Side-chain requirements of a minibinder against a Chitinophagaceae beta-helix repeat protein

The target is a right-handed parallel beta-helix repeat-containing protein from Chitinophagaceae, possibly a single domain of it, with the sequence: MVWGYKPVFTVDSSILKISATSPQAVQNPGKIYVKGNLIFQNDLGSGIHVIDNTVPSAAANIGFIKILGNSEISIKGNTLYANSFTDLVVVDIADWQNVKELKRIKGAFNQGAQAGGYPVYNYIPVPERGVYYECAGYNLTHVLTGWVKDSVLNNNCFYP

The starting design is a minibinder of 75 residues: REINFSFDDDDYEVVALYPNSLYGDSLVLVLIDKEDGEPKAISFDSNGDVVFSSSDDFEVEKDDDGLIEVRKRRR

Structure prediction before any mutation:
Amino acid sequence: MVWGYKPVFTVDSSILKISATSPQAVQNPGKIYVKGNLIFQNDLGSGIHVIDNTVPSAAANIGFIKILGNSEISIKGNTLYANSFTDLVVVDIADWQNVKELKRIKGAFNQGAQAGGYPVYNYIPVPERGVYYECAGYNLTHVLTGWVKDSVLNNNCFYP
Amino acid sequence: REINFSFDDDDYEVVALYPNSLYGDSLVLVLIDKEDGEPKAISFDSNGDVVFSSSDDFEVEKDDDGLIEVRKRRR
């Protein structure tokens, strides 16, 4: 047994709801998109920070769009195209404080999938590198919410 | 990783092309259908074969050079 991480799952699918929230601290920064005076910055597995860049020397993190399991984003006009785990979500961001899910195309990112054994850290990263984590496959009935530090077997999966 | 696509600009507007490295070398192409304004998705495996489609309107051909052509089915 070694210190590592275990995945946390829930059956409560309401956490997949896309909504705007108060600003959040950046954890796993990803790609950025510039739209007018705003910068949209992906936070891997969690969603998108909204940054007011009207005055670049005074840029401010002003909000957050929650999209659990998100790693890919694209913005065209006032429409956000993103994944939430294996689903494609299409979100109206014209009023980013009141985002609206326009469409969800289930399973768009579930190609080439094999039964069981998928590494779940591709959806929500393990919190640190160079550690063991409990192997977990993608589960259609449970939603990965994150990771908790715990003792794991030393023959488990390794996050490099 | 390089995959080459063509599409009919009269029928579709490309809004995104995403890698799906979770499941190998597949790709997710997101399009707006210009006729109805609806977002649609189509996905390809590493051989260029369709593995997901959100619409039955897609016509997909792979030419001799491995270029994947995506068109809208005509009446």
């Amino acid at each position: 047994m070694v210190w590592g991480y275990k995945p946390v799952f829930t059956v409560d699918s309401s956490i997949l709801k896309i909504s705007a929230t108060s600003p959040q601290a950046v954890q796993n920064p990803g790609k950025i998109y510039v739209k007018g005076n705003l910068i949209f910055q992906n936070d891997l597995g969690s969603g998108i920070h909204v940054i007011d860049n009207t005055v670049p020397s005074a840029a401010a993190n002003i909000g957050f769009i929650k999209i659990l399991g998100n790693s890919e984003i694209s913005i065209k006009g006032n429409t956000l195209y993103a994944n939430s785990f294996t689903d494609l979500v299409v979100v109206d961001i014209a009023d980013w404080q009141n985002v609206k899910e326009l469409k969800r195309i289930k399973g768009a990112f579930n190609q080439g999938a094999q039964a069981g054994g998928y590494p779940v850290y591709n959806y929500i990263p393990v919190p640190e590198r160079g550690v063991y984590y409990e192997c977990a496959g993608y589960n259609l009935t449970h939603v990965l919410t994150g990771w908790v530090k715990d003792s794991v077997l030393n023959n488990n999966c390794f996050y490099p | 990783r390089e995959i080459n696509f063509s599409f009919d600009d009269d029928d579709y507007e490309v809004v995104a092309l995403y890698p799906n490295s979770l499941y190998g070398d597949s790709l997710v192409l997101v399009l707006i259908d210009k006729e109805d304004g609806e977002p649609k998705a189509i996905s390809f495996d590493s051989n260029g074969d369709v593995v997901f489609s959100s619409s039955d309107d897609f016509e997909v051909e792979k030419d001799d050079d491995g270029l994947i052509e995506v068109r809208k089915r005509r009446r």

All structures and changes in binding described here are computational predictions, untested by experiment.

The site lies mainly on the target's strands, where Tyr81, Leu88, Val90 and Ile105 offer nonpolar surface and Lys76 and Lys103 supply positive charge. An adjoining target loop presents Gly107, Ala108, Phe109 and Gln111. The starting binder meets this surface with four strands and nearby loops. Each mutant is made from, and compared with, the incumbent, meaning the best binder so far.

1. The mutations V15Y and L22N are predicted to impair binding severely. In the incumbent, binder Val15 rests against target Lys76 and Tyr81, and binder Leu22 reaches from a loop to target Asn122 and Tyr123. The mutant cannot be placed reliably, so crowding by tyrosine and loss of nonpolar contact with asparagine are only possible causes.

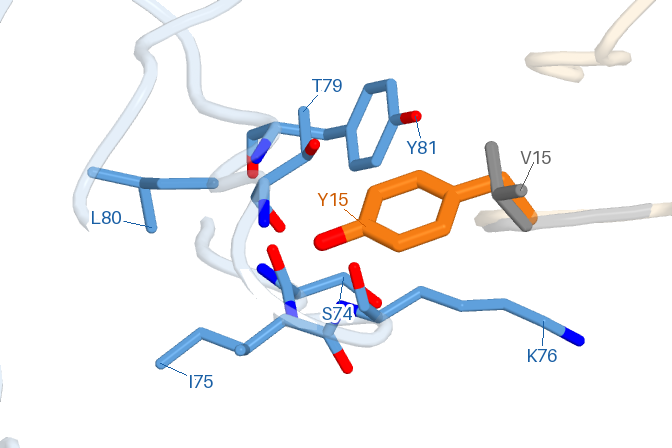
V15Y is overlaid on the earlier pose, with the old side chain gray, the new one orange, and target residues including Ser74, Lys76 and Tyr81 blue. Here and below, any dashes link polar atoms that lie close in one sampled model; the text goes by what most predictions agree on, which may be fewer bonds.

2. With V15L and F52W, predicted affinity falls sharply. Binder Phe52, on strand 5, ordinarily covers target Ile105, Gly107 and Ala108, but no dependable complex emerges for the mutant. Both replacements remain hydrophobic while growing larger, which suggests that shape matters at one or both positions.

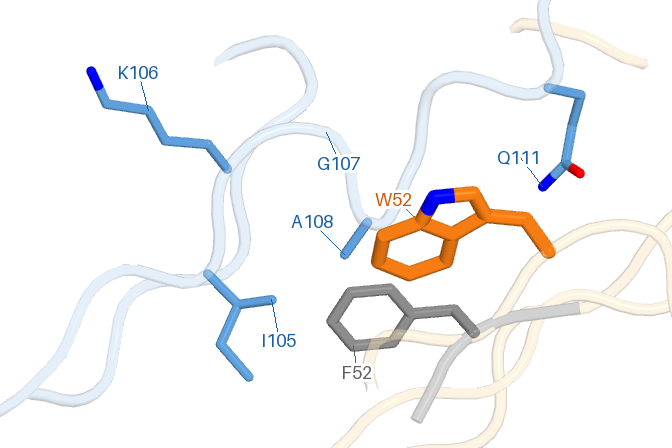
F52W is shown with target Ile105, Gly107 and Ala108.

3. Combining P39Q, V51D and F52Q is predicted to impair binding greatly. The original binder residues lie against target Val90 and Lys103, Gln111, and the Ile105 patch, respectively. All three become polar, and the mutant's position is uncertain. Polar groups are costly to remove from water and may be poor substitutes on these surfaces.

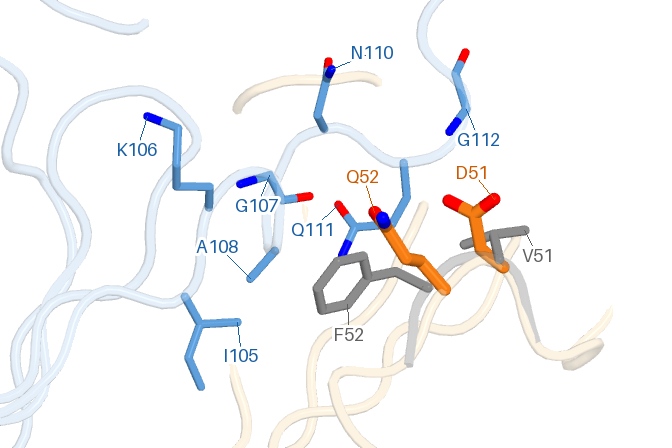
F52Q and V51D are superimposed on the earlier pose near target Ile105, Ala108 and Gln111.

4. Y18W with P39I leaves predicted affinity about the same. On binder strand 2, tryptophan gives up tyrosine's hydrogen bonds to the backbone of target Ser74 and Tyr81, but extends its packing to target Tyr81, Ala82 and Leu88. Binder Ile39 retains contact with target Val90 and the backbone hydrogen bond to target Lys103. Some packing by binder Pro19, Val28 and Ala41 disappears, so gains and losses may cancel. The incumbent is retained.

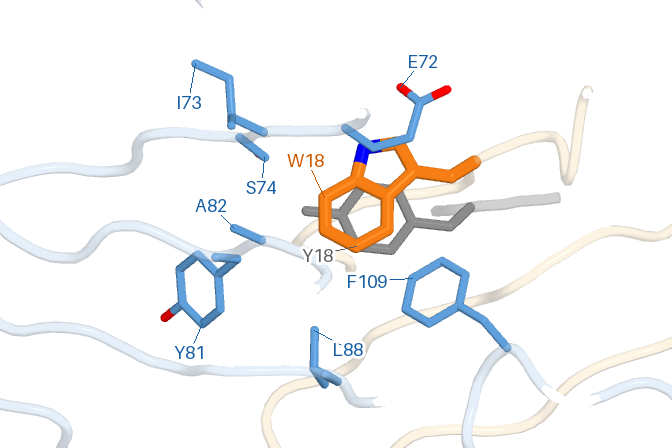
Y18W appears among target Ile73, Ser74, Tyr81, Leu88 and Phe109.

5. For E13K, N20S and Y23F, predicted affinity falls steeply. In the incumbent, binder Glu13 forms a salt bridge with target Lys76, binder Asn20 hydrogen-bonds to the backbone of target Phe109, and binder Tyr23 touches target Gln111, Ala113 and Tyr118. Setting lysine opposite lysine is a plausible penalty, although there is no trustworthy mutant complex and the loop mutations may contribute.

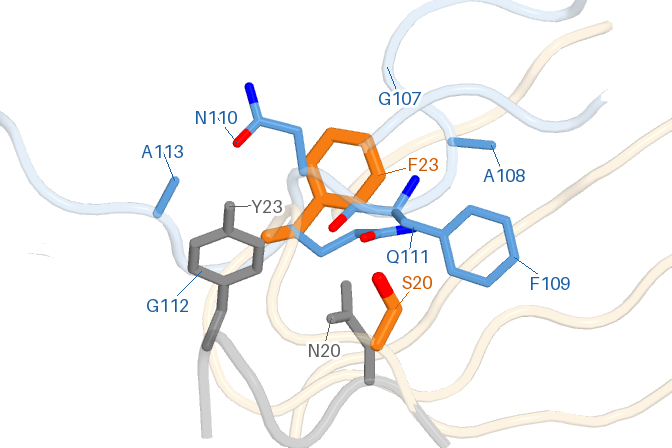
Y23F and N20S are laid onto the earlier pose beside target Phe109, Gln111 and Ala113.

6. The pair N20V and F52I is predicted to impair binding. Binder Val20 touches target Phe109 and Gln111, but its side chain cannot make asparagine's hydrogen bond. Binder Ile52 meets target Gly107 and Asn110, giving up Ile105 and Ala108, perhaps because a branched chain covers them less well than a flat ring. Binder Leu22 also loses target Tyr123.

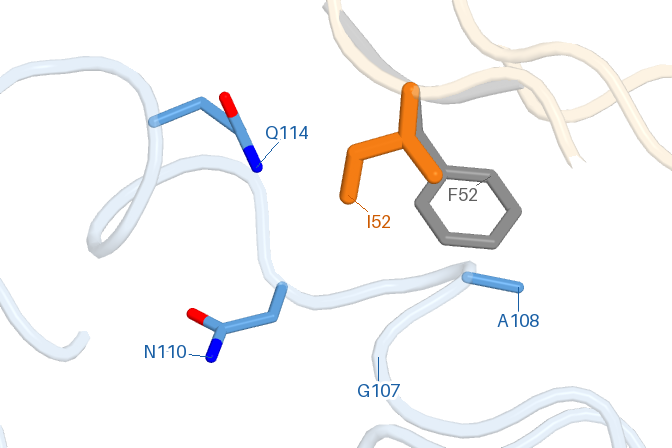
F52I is shown with target Gly107, Ala108 and Asn110, with the old binder laid onto the new pose.

7. Together, E13Q, E38M and P39K are predicted to impair binding severely. They remove the salt bridges from binder Glu13 and Glu38 to target Lys76 and Lys103, and introduce a positive charge near the latter. Poorer charge complementarity is a reasonable inference, though the mutant's contacts remain unresolved.

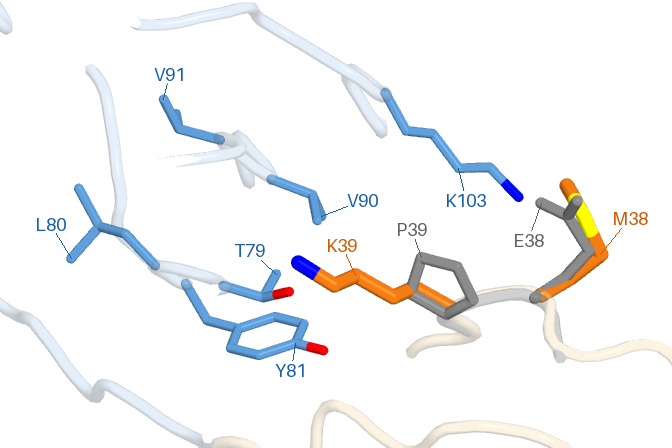
P39K and E38M are overlaid on the earlier pose near target Tyr81, Val90 and Lys103.

8. S26E, I32Y and P39S bring a large fall in predicted affinity. Beforehand, binder Ser26 only grazes target Gln111, binder Ile32 lies against target Tyr81, and binder Pro39 covers target Val90 and Lys103. The mutations alter charge, bulk and polarity at once, and without a reliable placement the cause is unclear.

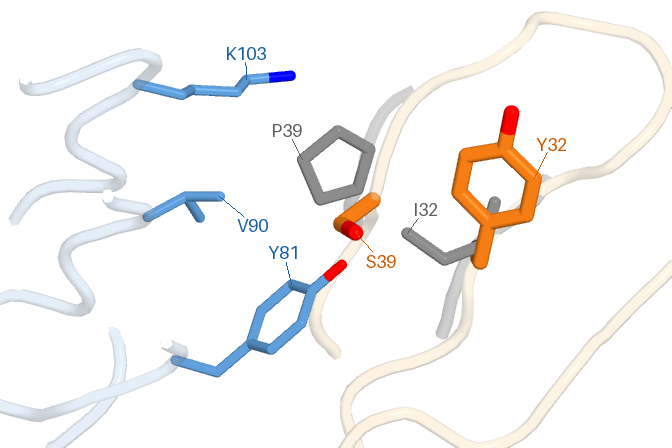
P39S and I32Y are superimposed on the earlier pose with target Tyr81, Val90 and Lys103.

9. When E38Q accompanies A41L, predicted affinity falls sharply. Both sit on binder strand 4. Glutamine cannot preserve the salt bridge to target Lys103, and leucine may be too large where alanine meets target Ile105. No well-defined complex is available to distinguish these explanations.

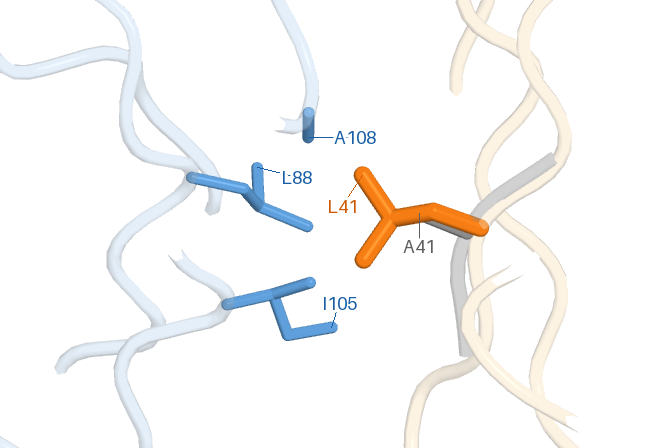
A41L is laid onto the earlier pose beside target Leu88, Ile105 and Ala108.

10. The mutant carrying Y23K and V30S is predicted to impair binding. Binder Lys23 maintains none of tyrosine's contacts with target Gln111, Ala113 and Tyr118. On binder strand 3, Ser30 merely brushes target Tyr81 and Leu88, whereas valine sits against Leu88. Reduced packing probably contributes, as may lost hydrogen bonds to target Ser74 and Lys103. The starting design remains the incumbent.

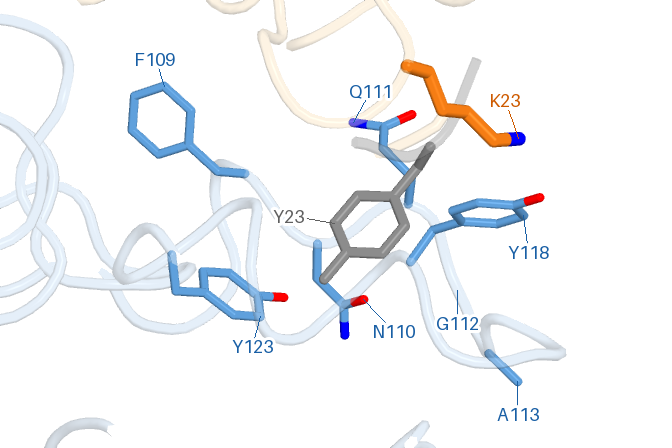
Y23K is drawn with target Gln111, Ala113 and Tyr118.

11. With Y18L and L31F, predicted affinity rises, and both mutations are carried forward. Binder Leu18 forgoes tyrosine's hydrogen bonds and fits against target Ile73, Ser74, Tyr81 and Phe109, a largely nonpolar patch that may suit it. Binder Ala16 gains contact with target Tyr81 and binder Ser26 hydrogen-bonds to target Gln111, while binder Pro39 loses its backbone bond to target Lys103. Binder position 31 has no persistent target contact before or after, but could act through the fold, so neither mutation can be credited alone.

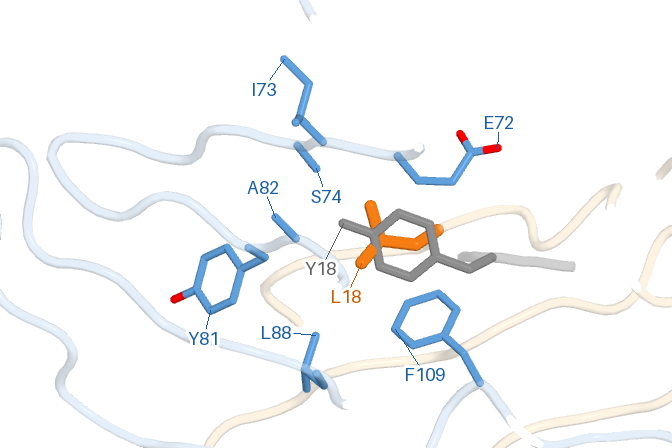
Y18L appears with target Ile73, Ser74, Tyr81 and Phe109.

12. Adding L18F, L22I and V28Y is predicted to impair binding greatly. Binder Phe18 keeps leucine's partners and adds target Glu72, binder residue 22 shifts from target Tyr123 to Tyr121, and binder Tyr28 adds a hydrogen bond to target Gln111 while still touching Ala108 and Phe109. However, binder Asn20 and Ser43 lose their bonds to the backbone of target Phe109 and Ala108. The added bulk may disturb the fit against this loop.

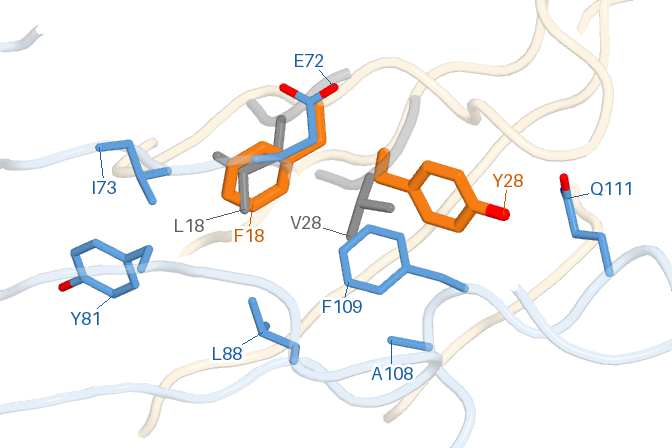
L18F and V28Y are shown among target Glu72, Tyr81, Ala108, Phe109 and Gln111.

13. D10P, D25P and P39E are predicted to improve binding, and this mutant becomes the incumbent. Binder Pro25 meets target Phe109, whereas aspartate has no lasting contact; binder position 10 stays out of the interface. Binder Glu39 keeps contact with target Val90 and trades packing on target Lys103 for a backbone hydrogen bond, with no salt bridge apparent. The prolines may also stiffen their loops. The contributions are inseparable, and the gain comes despite lost hydrogen bonds from binder Asn20 and Ser26.

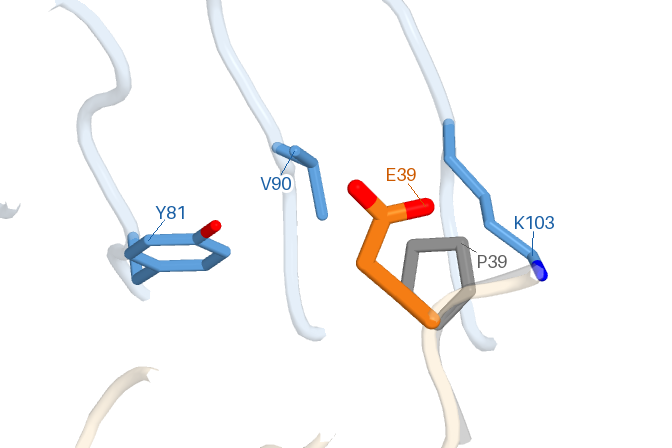
P39E is drawn beside target Tyr81, Val90 and Lys103.

14. On introducing G24L and V30L, predicted affinity falls steeply. Binder residue 24 remains marginal to the interface, and binder Leu30 touches target Tyr81 and Leu88 as valine does. Although binder Ala41 gains target Ile105, binder Val14 loses its backbone hydrogen bond to target Lys76, and binder Val15 and Ala16 lose packing on target Lys76 and Tyr81, respectively. The longer residue 30 may push strand 2 away, or replacing glycine may strain the loop.

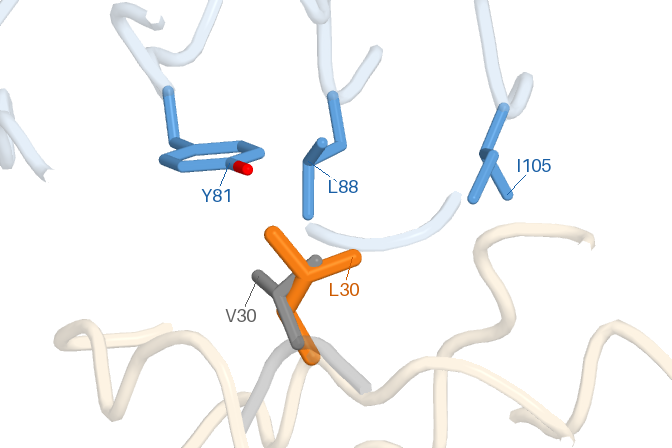
V30L is shown with target Tyr81, Leu88 and Ile105.

15. The combination V14K, A16G and P25F is predicted to impair binding. Binder Lys14 preserves the backbone bond to target Lys76, but binder Gly16 scarcely reaches target Tyr81 and binder Phe25 loses proline's contact with target Phe109. These losses seem to outweigh new contacts with target Ala82 and Thr86 and the restored hydrogen bond from binder Asn20.

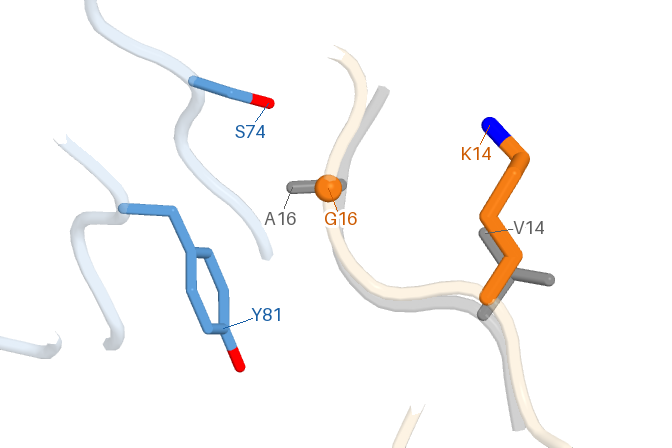
A16G and V14K appear beside target Ser74 and Tyr81.

16. A16Q and L22F produce a large fall in predicted affinity. Binder Gln16 keeps target Tyr81 and hydrogen-bonds to target Ser74, while binder Phe22 reaches target Tyr123 where the incumbent's leucine has no stable partner. Binder Val14 loses its backbone bond to target Lys76, possibly because glutamine displaces the strand, but the contacts do not explain so large a penalty.

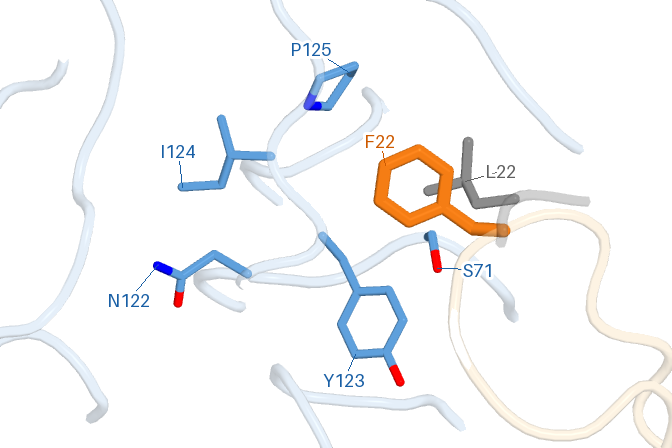
L22F is drawn with target Asn122, Tyr123 and Pro125.

17. With L18R and I32T, predicted affinity is essentially unchanged, and the incumbent stands. Binder Arg18 leaves leucine's patch and makes a backbone hydrogen bond to target Lys31, while binder Leu17 takes over target Glu72, Ile73 and Ser74. Binder position 32 lacks a lasting contact in either form. The rearrangement may compensate for lost backbone bonds to target Lys76 and Lys103 and lost packing by binder Ala16.

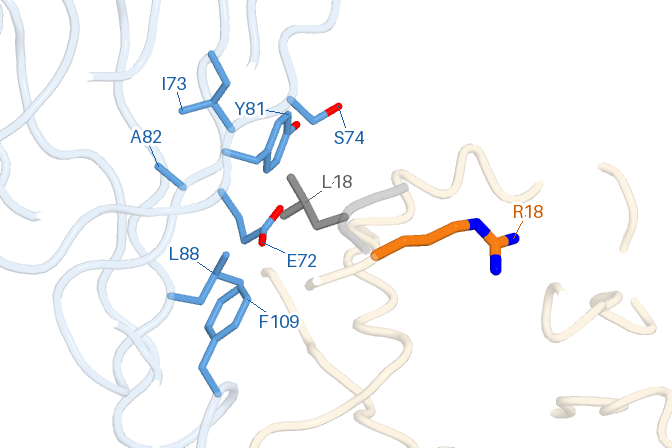
L18R is shown with target Glu72, Ile73, Ser74, Tyr81 and Phe109.

The best design overall carries D10P, Y18L, D25P, L31F and P39E, with a confidently modelled interface and far higher predicted affinity than the start: REINFSFDDPDYEVVALLPNSLYGPSLVLVFIDKEDGEEKAISFDSNGDVVFSSSDDFEVEKDDDGLIEVRKRRR

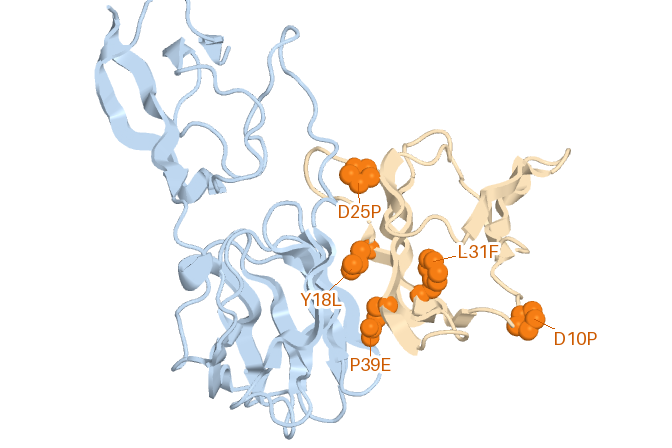
The final complex shows the target in pale blue and the binder in pale orange, with side chains that differ from the start as orange spheres.

Because every mutant combines mutations, preferences at single positions are inferences. The predictions favor compact nonpolar side chains at the center: binder Val15, Ala16, Leu18 and Val30 around target Tyr81, and binder Pro25 and Val28 against target Phe109. They also favor binder Phe52 over target Ile105, Gly107 and Ala108, and acidic binder Glu13 and Glu38 opposite target Lys76 and Lys103. Backbone hydrogen bonds from binder Val14 and Glu39 to those lysines, and a bond from binder Ser43 to the backbone of target Ala108, complete the interface.

Binder positions 18 and 39 accept quite different side chains in some combinations. Elsewhere, the predictions weigh against neutralizing or reversing the salt-bridging glutamates, replacing Phe52, shrinking residues 16 or 30, and enlarging residues 15, 16, 28, 30 or 41. They favor a close fit of modest side chains across the binder's strands over extra contacts gained through bulk.